The binder covers a patch where a helix lies beside an exposed strand on its target, a putative pterin-4-alpha-carbinolamine dehydratase from Actinomycetes. Hydrophobic side chains line this surface, and acidic ones border it. The 77-residue minibinder lays its first helix against the target's helix and pairs its first strand with the target's strand.

Target sequence: MSEKLTDQQVLDAGLTGWATHDDALHVRFDTGDFAKALALVDAIGAVAEELNHHPDLELGWGRVEVHLTSHDVGGITGRDLTLARRIDELATEAGVRASP

Starting binder: SAREELRRIFLMRLRQVAELAEQYPGYDIFVRIRMDDVDDRPSLLIEMTLTGEGEVVDVLLTTEGPPVITIRPAPNQ

Predicted structure:
Amino acid sequence: MSEKLTDQQVLDAGLTGWATHDDALHVRFDTGDFAKALALVDAIGAVAEELNHHPDLELGWGRVEVHLTSHDVGGITGRDLTLARRIDELATEAGVRASP
Amino acid sequence: SAREELRRIFLMRLRQVAELAEQYPGYDIFVRIRMDDVDDRPSLLIEMTLTGEGEVVDVLLTTEGPPVITIRPAPNQ
Repeated sequence: MSEKLTDQQVLDAGLTGWATHDDALHVRFDTGDFAKALALVDAIGAVAEELNHHPDLELGWGRVEVHLTSHDVGGITGRDLTLARRIDELATEAGVRASP
Repeated sequence: SAREELRRIFLMRLRQVAELAEQYPGYDIFVRIRMDDVDDRPSLLIEMTLTGEGEVVDVLLTTEGPPVITIRPAPNQ
């Protein structure tokens, strides 16, 4: 059972590009077109199944937004950090950059 | 398992999103996806909005059942 992390613990995780607010991690990726946005979302879905931890996603023309939290504890846990790192790897493999 | 079922449903619904996007070329597209398997039961909700000149297409894709599609006139053009 994962416990809710403090703000400092989340900061110490060093998730460049991710913002922390509302007890959740947030990132936006610029994908350049909708086909790439769908491909990234599909890859994220595969990792979410592998880790048994699922994000909330929004996508539009050339972008994907990811929101991570652990609803069972009402905040950010190690599972969110693990998933965020895997998503960063997927974005890197796809040549996709996080945007502020 | 619920995870394997959720993955299969997710893939099916993403294909439907892609197909719908192709049916409305030039429309602005917004998709929101929520997925969960609380209590070992898959739950998927996809809300898709396609906005073109003069009309908006709202699409609801859920864990089970057919897509629900509503086409309405654009309120502001």

All structures here are computed models, and all binding outcomes are predictions rather than measurements. Each variant is made from the template, the best design so far.

## Position 7

Arginine 7 to tyrosine replaces a binder helix residue that forms a salt bridge with target Asp42, hydrogen-bonds to its backbone and touches Gly45 and Ala46. Is this variant at least as good as the template?

Yes, it is predicted to match the template, which stays. Tyr7 loses the bonds to Asp42 but lies against target Gly45, Ala46 and Glu49, where its broad ring may compensate.

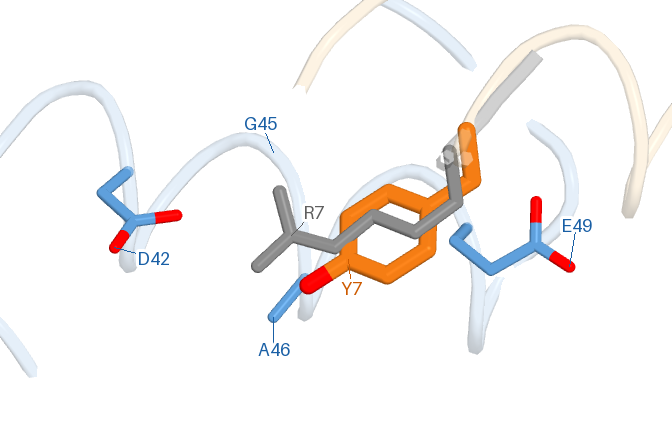
Arginine 7 (gray) to tyrosine (orange), with target Asp42, Gly45, Ala46 and Glu49 in blue. Throughout, dashed lines are the polar contacts of just the one model drawn; the description keeps to bonds found in a majority of the models.

## Position 31

Val31, on the binder's strand, touches target Phe34 and Leu59 and shares a backbone hydrogen bond with Leu59. What does valine 31 to arginine do to affinity?

It sharply lowers predicted affinity, and the binder cannot be placed reliably. Burying a long, charged side chain among hydrophobic ones is probably too costly.

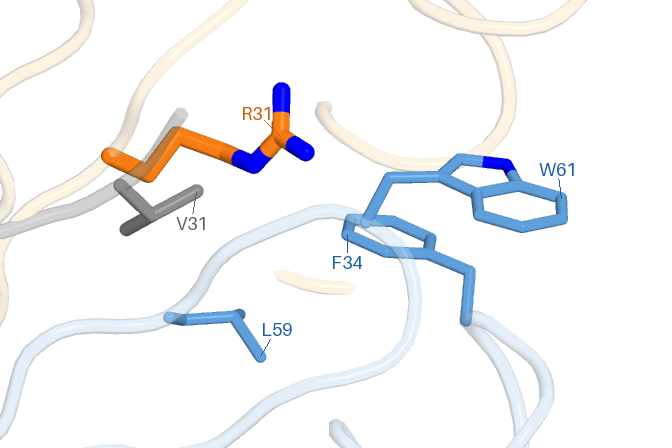
Valine 31 to arginine, with target Phe34, Leu59 and Trp61.

## Positions 21 and 31

Alanine 21 to phenylalanine and valine 31 to tyrosine enlarge two binder residues that meet target Phe34. Is this variant better, worse or the same?

Far worse, by prediction, with no dependable model of the complex. The rings may crowd the space around Phe34, though neither swap can be blamed alone.

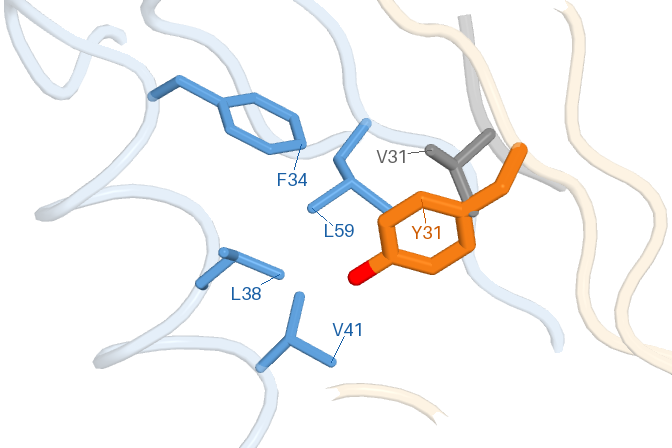
Valine 31 to tyrosine, laid onto the template's pose, with target Phe34, Leu38, Val41 and Leu59.

## Position 7

Arginine 7 to histidine shortens the side chain that bonds to target Asp42. Would ordering this variant give a better binder?

No, an equivalent one is expected, so the template stands. His7 rests on target Ala46 and Glu49, while binder Arg3 gains a salt bridge with Glu49. These contacts may offset the lost bonds.

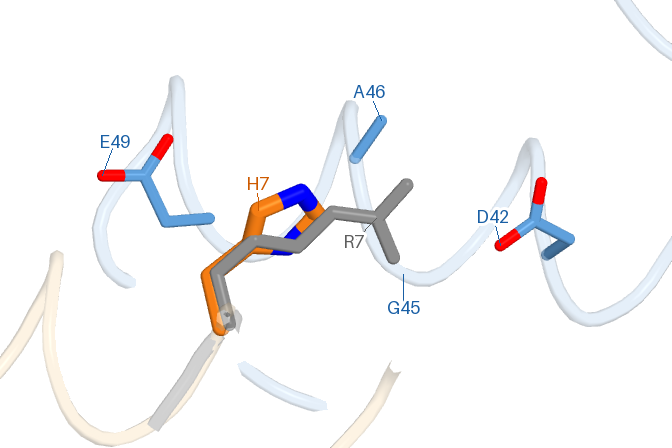
Arginine 7 to histidine, with target Asp42, Gly45, Ala46 and Glu49.

## Positions 4 and 29

Glutamate 4 to arginine changes a helix residue that grazes target Glu49, and isoleucine 29 to proline changes a strand residue touching target Phe34 and Trp61. Which binds more tightly, variant or template?

The variant is predicted to, and it becomes the template. Arg4 still only grazes Glu49, and Pro29 keeps the Phe34 contact, so the contacts do not explain the gain. Positive charge may suit the acidic surface, or proline may stiffen the strand's end.

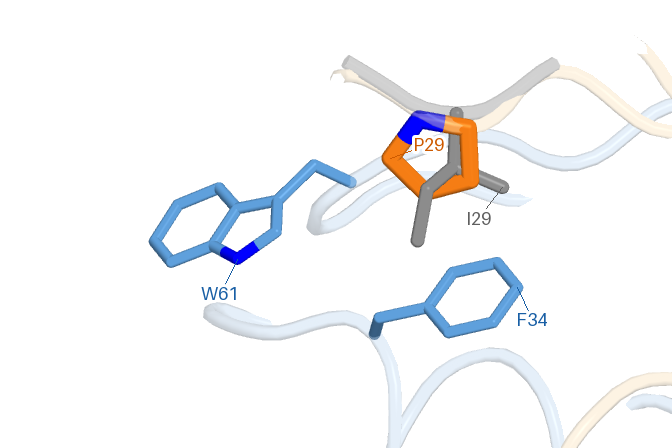
Isoleucine 29 to proline, with target Phe34 and Trp61.

## Position 14

Leucine 14 to phenylalanine enlarges a binder helix residue seated on target Val41 and Asp42. What is the consequence for binding?

Decline, and the predicted drop is large. Phe14 touches target Leu38 and Val41, and binder Arg7 loses its hydrogen bond to the Asp42 backbone. The ring may disturb the fit between the helices.

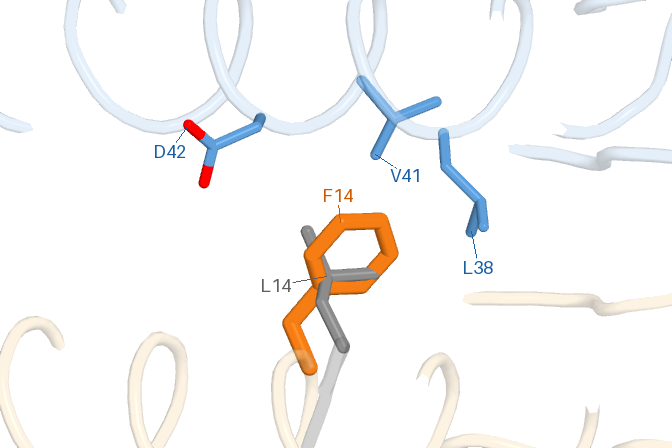
Leucine 14 to phenylalanine, with target Leu38, Val41 and Asp42.

## Position 37

Aspartate 37 to glutamate lengthens a binder strand residue that only brushes target Asn52 and His54. Does this variant at least equal the template?

Yes, it is a predicted match, and the template is unchanged. Glu37 just reaches Asn52. Keeping the same charge at the rim probably changes little.

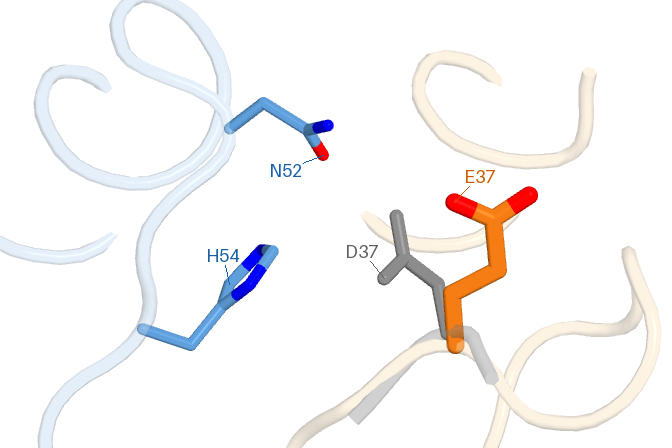
Aspartate 37 to glutamate, with target Asn52 and His54.

## Positions 7 and 31

Arginine 7 to glutamine removes the charge paired with target Asp42, while valine 31 to phenylalanine adds bulk against target Phe34 and Leu59. What happens to affinity?

Predicted affinity falls steeply, and no convincing bound arrangement emerges. Crowding at position 31 would fit the earlier variants there, but Gln7 may contribute.

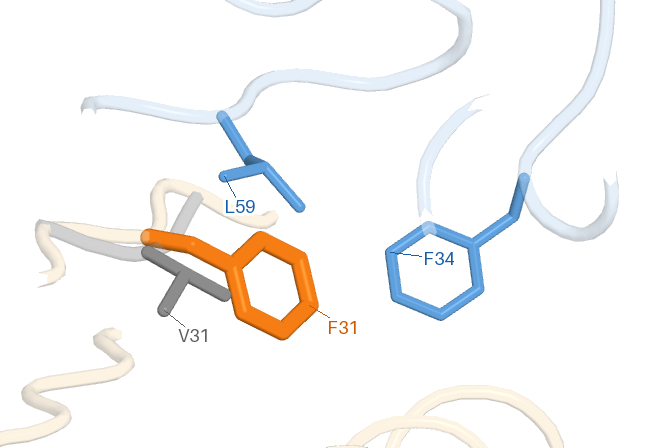
Valine 31 to phenylalanine, with target Phe34 and Leu59.

## Position 10

Phenylalanine 10 to tyrosine adds a hydroxyl to the binder ring lying on target Val41 and Gly45. Is binding better, worse or the same?

Worse, in the prediction. Tyr10 hydrogen-bonds to the Val41 backbone, and some packing is gained elsewhere, but binder Arg7 loses its bonds to target Asp42 and binder Leu6 leaves target His54. Accommodating the hydroxyl may shift the helix.

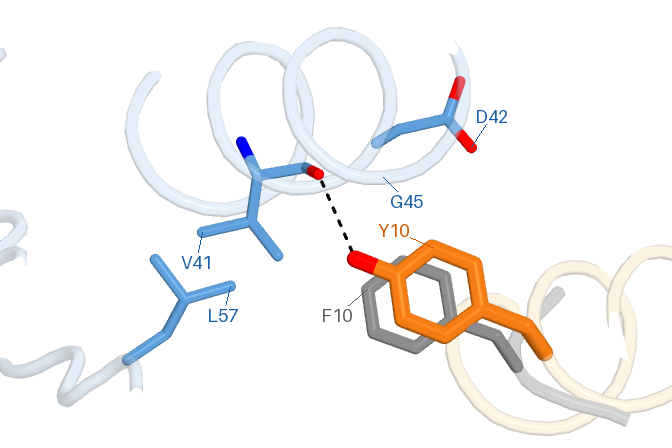
Phenylalanine 10 to tyrosine, with target Val41, Asp42, Gly45 and Leu57.

## Position 11

Leucine 11 to arginine puts a charge on a binder helix residue that scarcely reaches target Asp42. Would ordering it give a better binder?

Yes, a better one is predicted, and it becomes the template. Arg11 forms a salt bridge with Asp42, likely turning an underused position into a partner for that acid.

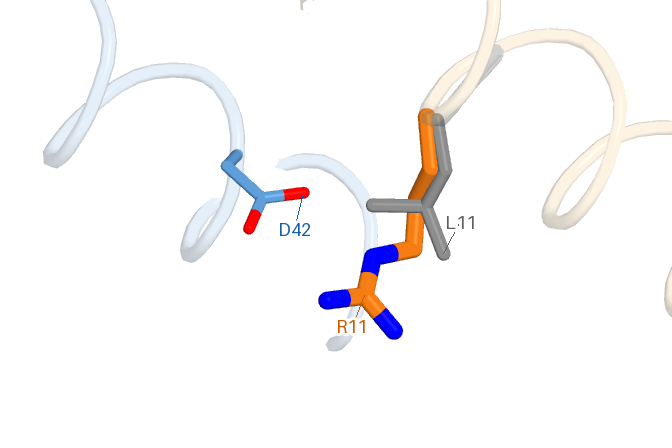
Leucine 11 to arginine, with target Asp42.

## Positions 7 and 32

Arginine 7 to valine and arginine 32 to alanine replace the binder's salt-bridge partners for target Asp42 and Glu58, respectively. Does the variant or the template bind more tightly?

The template, by a wide predicted margin. Val7 touches only target Glu49, and Ala32 skims Leu57 and Glu58. Losing the charge pairs and their packing probably hurts, though this variant cannot apportion the cost.

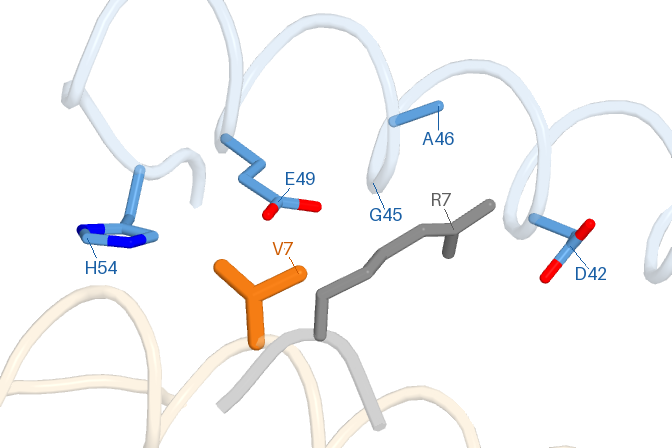
Arginine 7 to valine, with target Asp42, Gly45, Ala46, Glu49 and His54.

## Positions 29 and 34

Proline 29 to alanine alters the binder's contact with target Phe34 and Trp61, and arginine 34 to tyrosine replaces a residue resting on target Asp56. What verdict describes the effect?

Decline, as modeled. Ala29 keeps both aromatic neighbors, but Tyr34 hardly meets target Pro55 and Asp56, and binder Leu6 and Met35 lose contacts with the target's loop. The cause could be lost rigidity, lost charge near Asp56, or both.

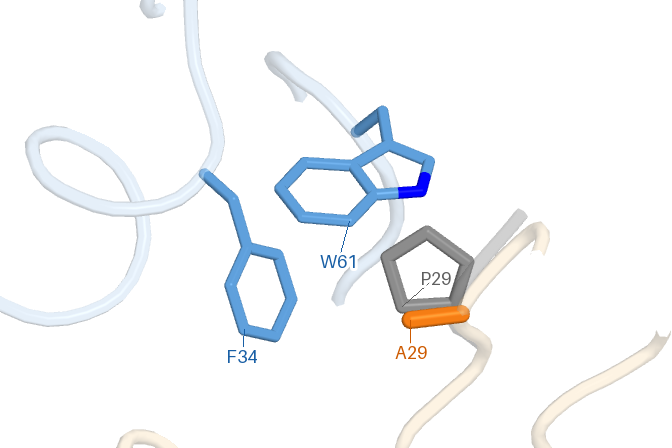
Proline 29 to alanine, with target Phe34 and Trp61.

## Positions 3 and 29

Arginine 3 to glutamine changes a binder residue touching target Asn52, and proline 29 to tryptophan enlarges the one beside target Phe34 and Trp61. Does the variant hold its own against the template?

No, it is predicted to fall far short. Gln3 hydrogen-bonds to Asn52 and Trp29 adds target Leu59 and Gly60, yet binder Val31 loses Phe34. The large ring may displace a more valuable contact, although the swaps are not separated.

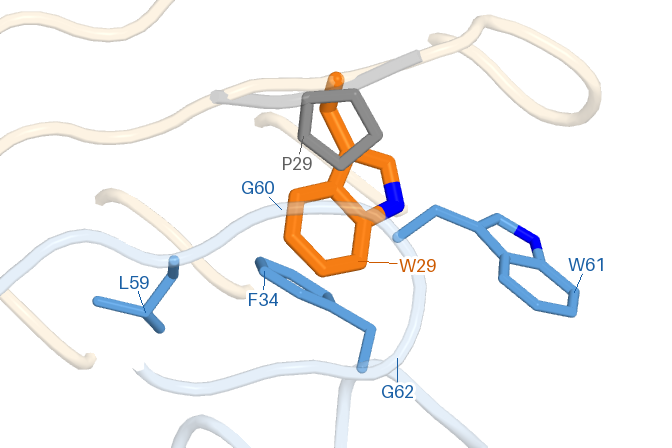
Proline 29 to tryptophan, with target Phe34, Leu59, Gly60, Trp61 and Gly62.

## Positions 10 and 14

Binder Phe10 covers target Val41 and Gly45, and binder Leu14 covers Val41 and Asp42. What do phenylalanine 10 to methionine and leucine 14 to isoleucine do to affinity?

They lower it in the model. Ile14 adds target Leu38, but Met10 and binder Arg7 both lose Gly45. Glycine leaves a flat spot on a helix, which a ring may cover better than methionine does. Isoleucine's different branching could also matter.

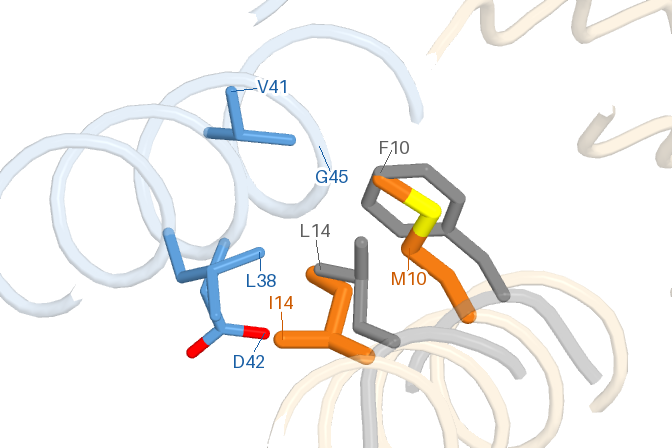
Leucine 14 to isoleucine and phenylalanine 10 to methionine, with target Leu38, Val41, Asp42 and Gly45.

## Position 14

Leucine 14 to lysine puts a positive charge where the binder meets target Val41 and Asp42. Is the result better, worse or the same?

Much worse, by prediction. Lys14 touches Asp42 but leaves Val41, binder Arg11 loses its salt bridge, and binder Phe10 comes off target Gly45. This site seems to need both leucine's hydrophobicity and its shape.

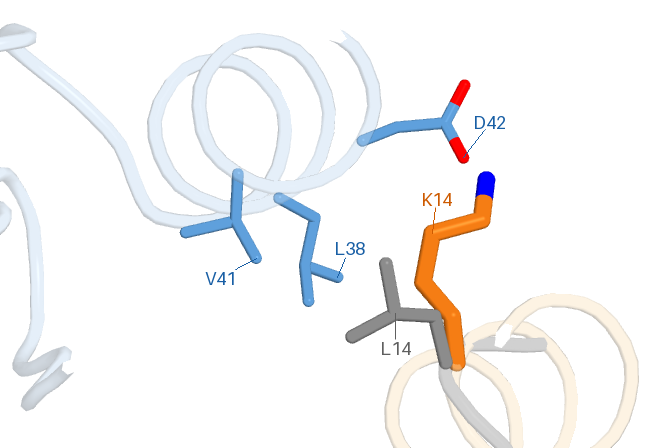
Leucine 14 to lysine, with target Leu38, Val41 and Asp42.

## Position 7

Arginine 7 to valine, now alone, replaces the side chain that bonds to target Asp42 and spans Gly45, Ala46 and Glu49. Would ordering it improve on the template?

No, a far worse binder is expected, even with binder Arg32 intact. Val7 retains only Glu49. Tyrosine and histidine gave up the salt bridge without penalty in an earlier template, so valine's short reach or poor fit to a helix is the likelier problem.

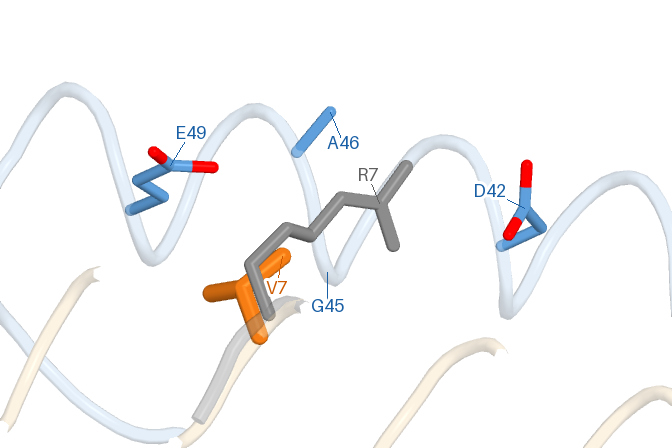
Arginine 7 to valine, with target Asp42, Gly45, Ala46 and Glu49.

## Positions 31 and 37

Valine 31 to leucine extends the binder side chain against target Phe34 and Leu59, while aspartate 37 to valine removes a charge at the fringe of target Asn52 and His54. Which binds more tightly, variant or template?

The variant does in the prediction, and both swaps are kept. Leu31 preserves valine's contacts and backbone hydrogen bond, and Val37 remains peripheral. Binder Ile33 gains packing against target Leu57, and binder Arg3 bonds to the backbone of target Glu50. Leucine may fill the hydrophobic space better, and shedding an acid may also help.

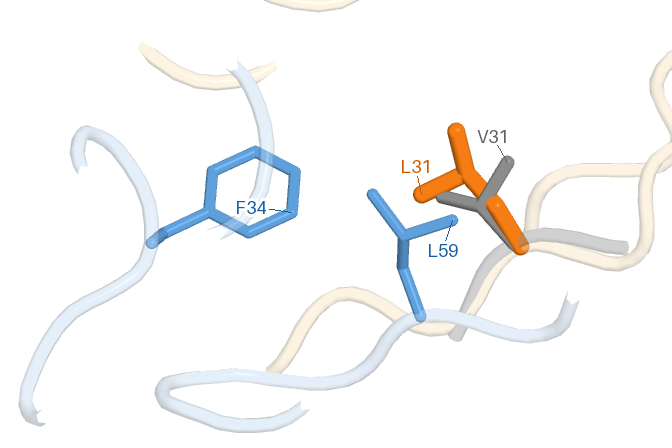
Valine 31 to leucine, with target Phe34 and Leu59.

## Position 3

Arginine 3 to asparagine shortens a binder residue that hydrogen-bonds to the backbones of target Glu49 and Glu50 and touches Asn52. What is the effect on binding?

None of note is predicted, so Arg3 stays. Asn3 keeps Glu49 and Asn52 and trades the Glu50 bond for one to target His54, apparently an even exchange.

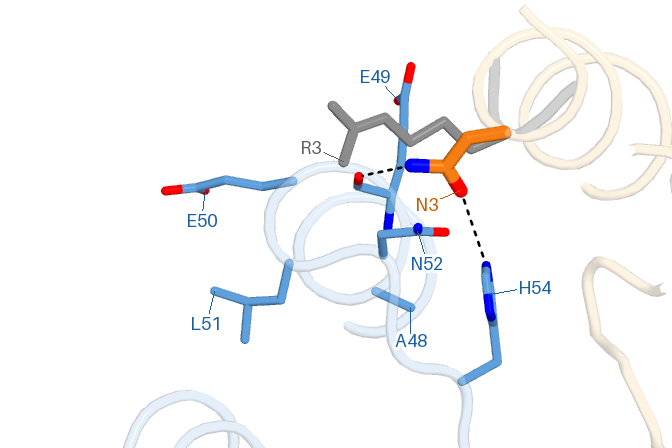
Arginine 3 to asparagine, with target Glu49, Glu50, Asn52 and His54 among the residues drawn.

## What this target wants

The best design carries glutamate 4 to arginine, leucine 11 to arginine, isoleucine 29 to proline, valine 31 to leucine and aspartate 37 to valine. It is predicted to bind far better than the start, with a confidently modeled interface.

Final binder: SARRELRRIFRMRLRQVAELAEQYPGYDPFLRIRMDVVDDRPSLLIEMTLTGEGEVVDVLLTTEGPPVITIRPAPNQ

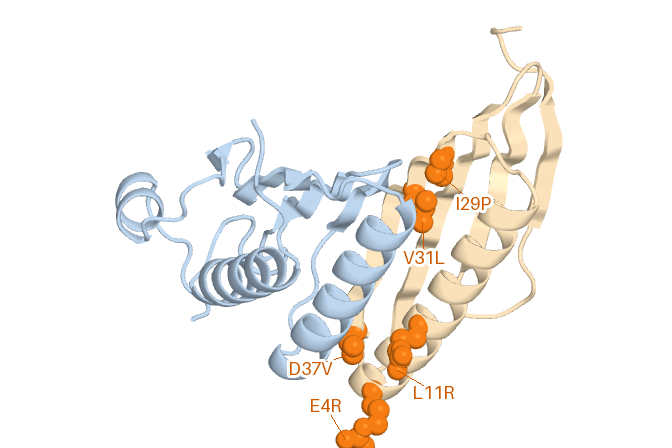
The final complex, with the target pale blue, the binder pale orange and the side chains that differ from the start as orange spheres.

On the binder's helix, the predictions favor Phe10 over target Val41 and Gly45, Leu14 against Val41, and Arg11 paired with target Asp42. Binder position 7 accepts arginine, tyrosine or histidine lying along the target's helix, and position 3 accepts arginine or asparagine.

On the binder's strand, they favor backbone pairing of positions 31 and 33 with target Leu59 and Leu57, and a medium aliphatic side chain at 31 beside target Phe34. Binder Pro29 also appears favorable, as do Arg32 and Arg34 near target Glu58 and Asp56, though these positions change only in paired swaps.

The predictions argue against valine at binder position 7, tyrosine at 10, phenylalanine or lysine at 14, and arginine at 31. Every variant with an aromatic ring at 29 or 31 also fares badly. Overall, they favor closely fitted hydrophobic residues in the center, with positive charge at the acidic border.